Target, DEBR0S7_00122g1_1 from Dekkera bruxellensis: MAHIATDNLTANNLGQLSKISSPEIYSEKFIKECKELGELAQYVYFDEVPVGFVVSNVFQPQNSSVPIGLIISVLKVLPAYAHKYGLENALISYVEKMTTEKRLLHRIFLLADRKNDQWLIAYARKHGFGEDTKTPVHIDSKHQLDLNGKLLLVKHL

Starting minibinder: MSEDDESRDLMSQVRNFMRAIEEEMEDDDNDPEVRRRLLEYYVDDLEYQIRALREELARDSSDSEESRRARELISAMRRLKAKLRRLLS

Folding the sequences together gives this model.
């Protein structure tokens, strides 16, 4: 029986990100950002071993200072543990709870790579996420995610 | 953290949310269709937050200063929601 838990990324445990993240994600800038996110960034543990993580942030539409939800920008689970122990659900469920209970918002956005995140997209659609065609976003490289090759999903909580 | 501190944090977040909406309505550069979709989001969010605060008040039978502040905040949110709905009509 597996014990699944989440916990904050902290200065003392950030080295484990290098084992879980891909080279495209792992950088000094990424590490610095994770240190500053507090509870918005979480490891997921399988029997007390960190095997995945999520990074979330407050989501504001283009040209707006009003938050309308949280966005999951990174969700990774080590391949040996992926897709079979509910680890992705544990991470998403944590972000859902944070959104409603700590932030008083009721939407979660998920940015997924159409090519590389096919399992995650299918999983999200089964669990209440749909493609977001209504949010007025223009994604630039500075403030918003680049939608080239990506899909923006939303779940209403 | 005490339940009173959580209630103050909650009410502060709602006030900040309302202020952000009001500031945006005064200085909104978006085209009309984008603005309409944003207002729809804000009405939904106000409805959610009103419901959440009402449920907390229903569980608290005391007539405390905190309960009075929450009722005043709910009233302000209802007024803002009505204003946004008029803009949508």

The site consisted mostly of target loops, Pro61 to Pro67, Leu104 to His106 and Thr133 to Pro136, together with a helix end at Thr100 to Arg103 and the strand residues Ile68 and Arg107. The 89-residue binder met it with two helices. The first ran from target Leu104 to Val66, while the second reached from Pro136 to Leu104, pairing its Asp44 and Asp45 with target Arg107 on the way. Every structure and every effect on binding described here was computed, not measured.

## Variant 1: Y41R

Per the model, Y41R probably lowered affinity sharply. Tyr41, on the binder's second helix, had rested against target Ile68, Arg107 and Thr135 and hydrogen-bonded to Thr135, while its backbone bonded to Arg107. With arginine, the complex could not be modelled reliably. A positive charge beside Arg107, in place of a ring that covered nonpolar surface, was the likely trouble.

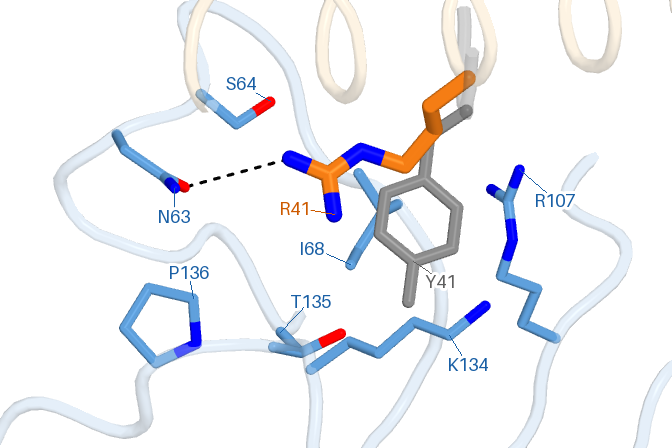
Y41R near target Ile68, Arg107 and Thr135, with the old side chain gray, the new one orange and target residues blue. The close-ups each come from a single predicted structure, whose polar contacts are dashed; some don't hold up in repeat predictions, and the text doesn't count them.

## Variant 2: Y42F

The Y42F variant's affinity was estimated to be lower than that of the running best, still the starting design. The neighbouring binder tyrosine had lain against target Val66 and hydrogen-bonded to Ser64. Phenylalanine kept the packing but lost the bond, and binder Ile21 slipped off Val66. The hydroxyl seemed to help anchor this loop.

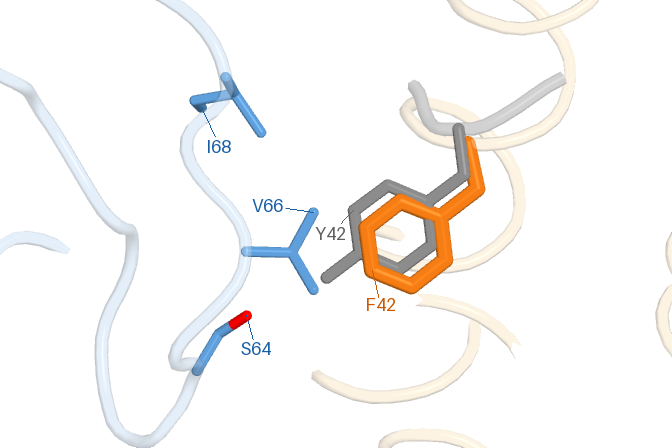
Y42F with target Ser64, Val66 and Ile68.

## Variant 3: L38W

The L38W variant was predicted to be a much worse binder than the running best. Leu38, on the second helix, had packed against target Pro61, and tryptophan extended this to Ile68, Thr135 and Pro136. The added contacts did not explain the drop, though so large a ring may have strained the fit.

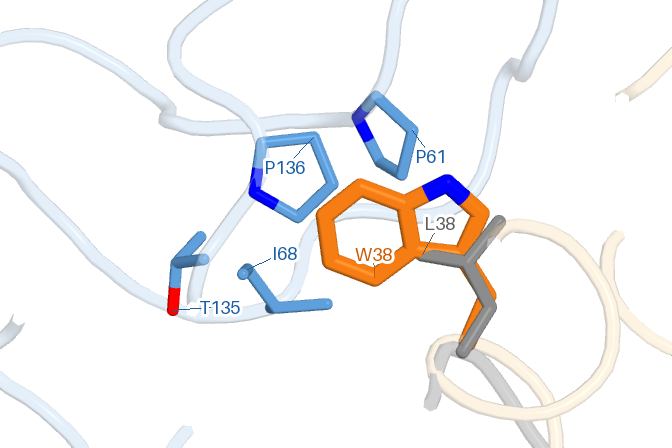
L38W among target Pro61, Ile68, Thr135 and Pro136.

## Variant 4: E24L

According to the model, E24L probably left affinity about unchanged. Glu24, on the first helix, had hydrogen-bonded to target Ser64 and leaned on Val66, whereas leucine only grazed Asn63. The binder shifted, bringing its Asp31 and Val34 against target His138, which may have offset the loss. Glu24 was retained.

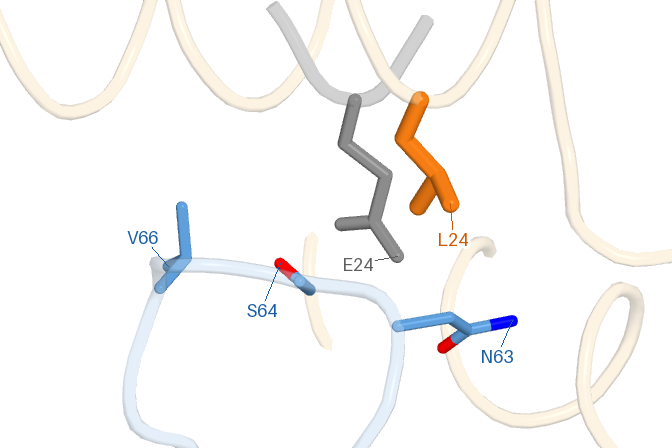
E24L beside target Asn63, Ser64 and Val66.

## Variant 5: F17V/N30D

The F17V/N30D variant's estimated affinity fell below that of the running best. Phe17, on the first helix, had covered target Val66, which the shorter valine hardly reached. Binder loop residue Asn30 had brushed target Gln62 and Asn63, and aspartate made no lasting contact. Lost hydrophobic packing was a plausible cause, but the substitutions were not tested separately.

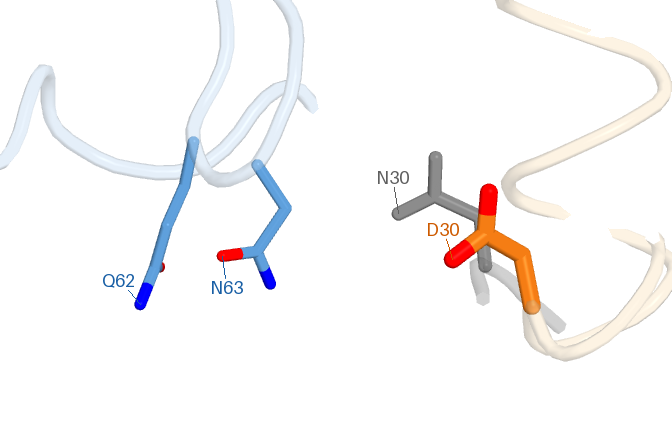
N30D near target Gln62 and Asn63.

## Variant 6: Q13S

Q13S gave a worse predicted binder than the running best. Gln13 had reached from the first helix to hydrogen-bond with the backbone of target Lys102. Serine only skimmed Leu104, and binder Tyr48 lost its packing on that leucine too. The position apparently needed a side chain long enough to span the gap.

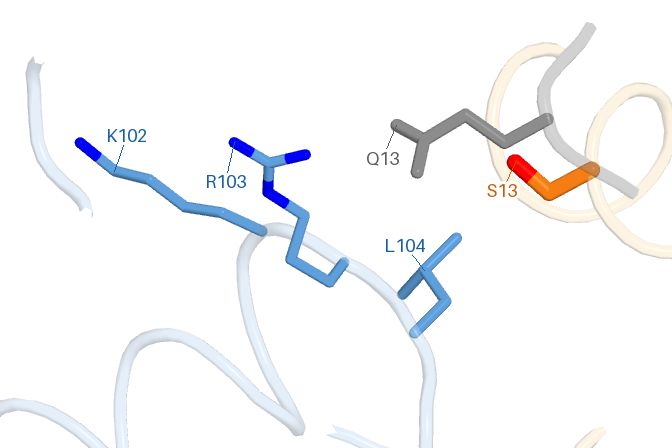
Q13S with target Lys102, Arg103 and Leu104.

## Variant 7: Y42G

In the model, Y42G probably reduced affinity. Glycine gave up both the hydrogen bond to target Ser64 and the packing on Val66, and binder Ile21 again left Val66. Glycine also tends to destabilize helices, but the loss shared with Y42F was the bond to Ser64, which strengthened the case for the hydroxyl.

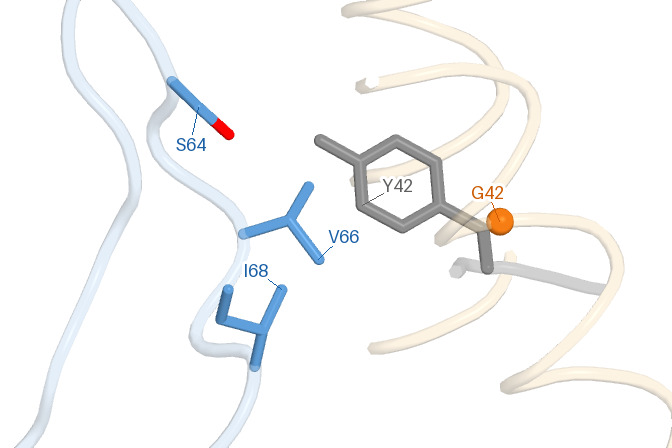
Y42G with target Ser64, Val66 and Ile68.

## Variant 8: F17Y/R37A

Affinity for F17Y/R37A was estimated to be lower than for the running best. Tyr17 still sat on target Val66. On the second helix, Arg37 had only grazed target Lys134, and alanine settled against Pro136, while binder Val34 came off Pro136 and Tyr41 off Thr135. That rearrangement may have been costly, but neither substitution could be singled out.

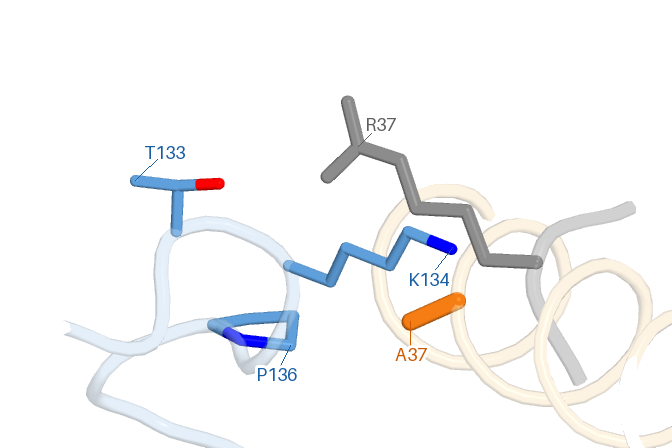
R37A near target Thr133, Lys134 and Pro136.

## Variant 9: F17Y/Y41R

F17Y/Y41R was computed to bind far worse than the running best. No dependable complex emerged, so neither new side chain could be assigned contacts. Y41R had done the same alone, making arginine the likely cause and revealing little about Tyr17.

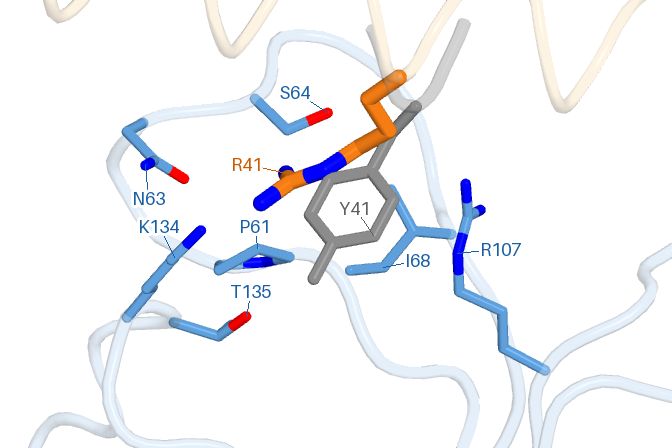
Y41R near target Ile68, Arg107 and Thr135.

## Variant 10: Q49D

Per the model, Q49D probably made little difference to affinity. Gln49, on the second helix, had hydrogen-bonded to the backbone of target Leu104, and aspartate bonded to His106 instead. Binder Asp44 lost its salt bridge with target Arg107, while Gln13 switched to the backbone of target Arg103. The exchanges appeared to balance, and Gln49 stayed.

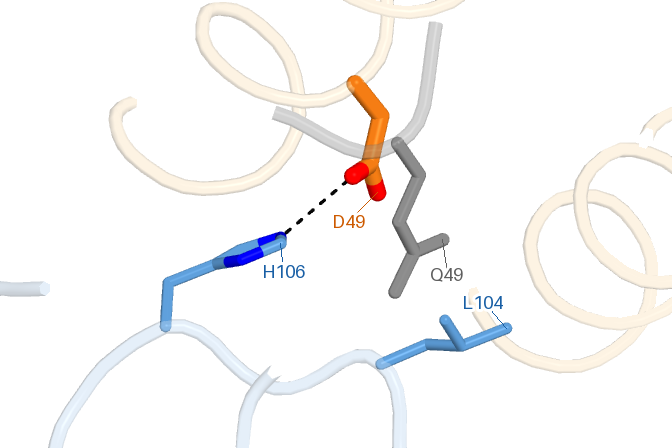
Q49D with target Leu104 and His106.

## Variant 11: D9R/Y41I

The D9R/Y41I variant's affinity was estimated to be higher than that of the running best. Asp9, on the first helix, had made no lasting contact, but arginine formed a salt bridge with target Glu39, despite lying near the like charges of Lys102 and Arg103. Ile41 kept the packing on target Ile68 and shed the tyrosine's hydrogen bonds. Elsewhere, binder Leu10 gained contact with target Lys102, Asp44 with His106, and Tyr48 with Leu105.

The new charge pair, a closer fit around the smaller isoleucine, or both could have been responsible. Both substitutions were carried forward in the new running best.

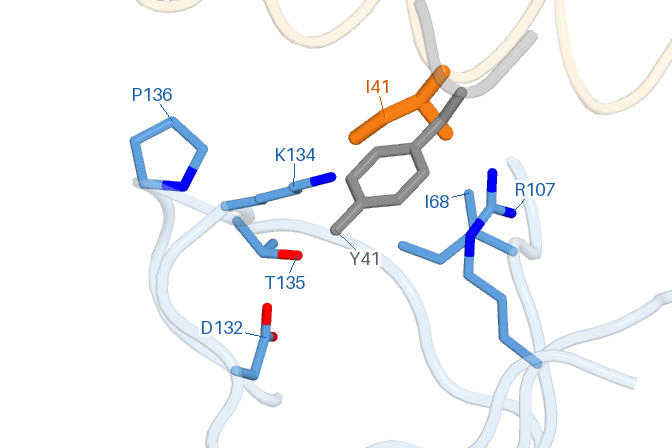
Y41I with target Ile68, Arg107 and Thr135.

## Variant 12: L10F/I41Y

L10F/I41Y was predicted to be a far worse binder than the new running best. On the first helix, Phe10 lay against target Leu104, where leucine had touched Lys102. Tyr41 recovered its former contacts and added a hydrogen bond to target Asp132, but binder Gln13, Tyr48 and Gln49 lost contacts along target Lys102 to Leu105. Either larger ring might have unseated that end of the interface.

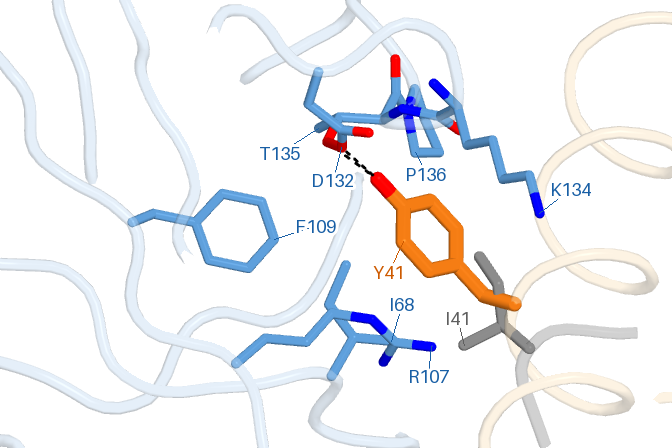
I41Y with target Ile68, Arg107, Asp132 and Thr135.

## Variant 13: E6P

The model suggested that E6P did not appreciably alter affinity. Glu6, early in the first helix, had only brushed target Lys102, and proline made no persistent contact. Binder Gln13 traded the backbone of Lys102 for that of Arg103. Proline is often tolerated near the start of a helix, but it brought no advantage and was not kept.

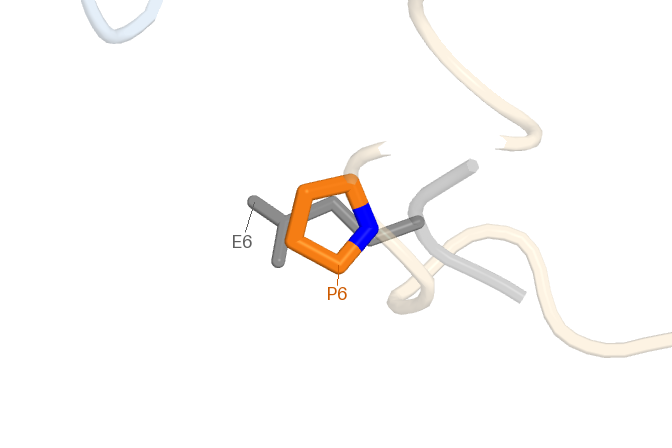
E6P, with the old binder laid onto the new pose and no target residue close enough to draw.

## Variant 14: A20L

The A20L variant's estimated affinity exceeded that of the running best. Ala20, on the first helix, had touched target Val66, and leucine kept that contact while reaching Ser65, with no other contacts changing. It probably filled spare room and buried more of the loop, alongside binder Phe17 and Ile21. This variant became the running best.

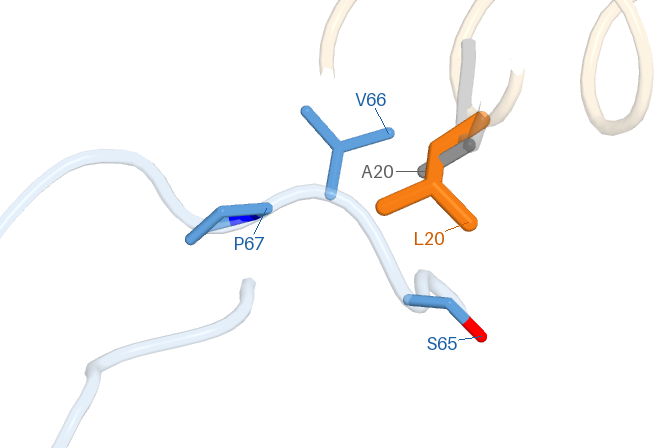
A20L against target Ser65, Val66 and Pro67.

## Variant 15: V34L

V34L was modelled as about as good a binder as the running best. Val34, on the second helix, had packed against target Pro136, and leucine did so while also touching Asn63. Extra nonpolar surface against a polar loop residue presumably offered little, and valine was retained.

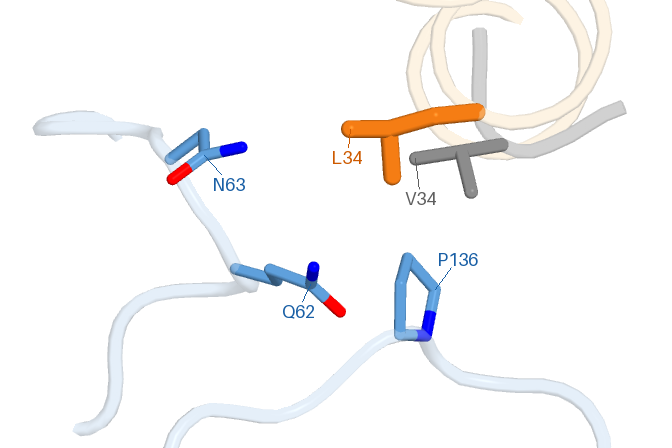
V34L with target Gln62, Asn63 and Pro136.

## Variant 16: I41E/Q49A

Per the model, I41E/Q49A probably lowered affinity greatly. Glu41 gave up isoleucine's packing on target Ile68 and Thr135 and formed a salt bridge with Arg107, while binder Asp44 lost its bonds to Arg107 and His106. Ala49 could not replace glutamine's bond to the target Leu104 backbone. Glutamate may simply have displaced an existing partner of Arg107 at the cost of hydrophobic contact, though the alanine could also have contributed.

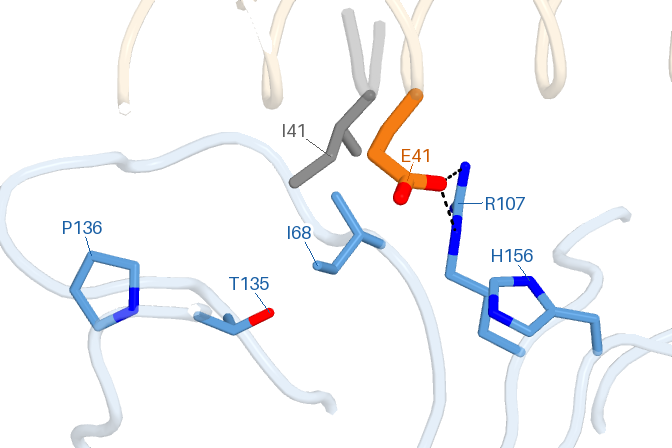
I41E with target Ile68, Arg107 and Thr135.

## The final design

The best design overall was variant 14, carrying D9R/A20L/Y41I. It had a confidently modelled interface and was predicted to bind far better than the starting design.

Final sequence: MSEDDESRRLMSQVRNFMRLIEEEMEDDDNDPEVRRRLLEIYVDDLEYQIRALREELARDSSDSEESRRARELISAMRRLKAKLRRLLS

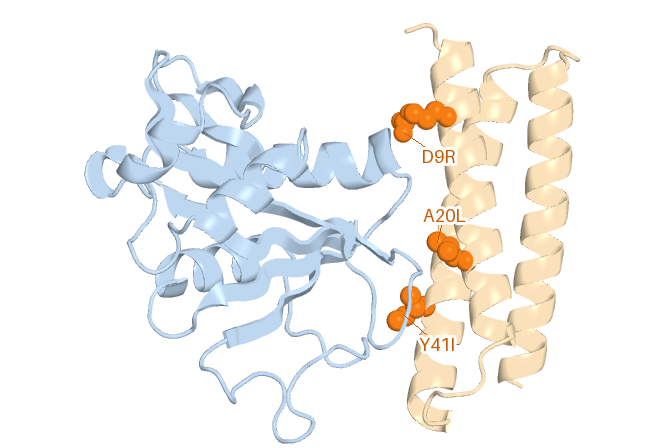
The final complex, with the target pale blue, the binder pale orange and the side chains that differ from the start as orange spheres.

The predictions favored nonpolar cover for the target loop around Val66, supplied by binder Phe17, Leu20 and Ile21, with Tyr42 adding a hydrogen bond to Ser64. Against target Ile68 they favored an uncharged, hydrophobic residue at binder position 41, isoleucine in the best design, and nearby they preferred leucine to tryptophan at 38.

Target His106 and Arg107 were served by the acidic pair Asp44 and Asp45, which was never substituted. Along target Lys102 to Leu105, binder Leu10 and Tyr48 provided packing, and the long polar side chains of Gln13 and Gln49 reached the backbone, although aspartate was tolerated at 49. Arg9 also bonded to the Lys102 backbone in the final model, but its contribution was never separated from that of Ile41. Binder positions 6, 24 and 34 each accepted a substitution with little predicted effect.

The predictions argued against shortening Gln13, removing the Tyr42 hydroxyl, and placing a very bulky ring at 38 or arginine at 41. From paired substitutions, and so less certainly, they also disfavored glutamate at 41, phenylalanine at 10 and replacing Phe17.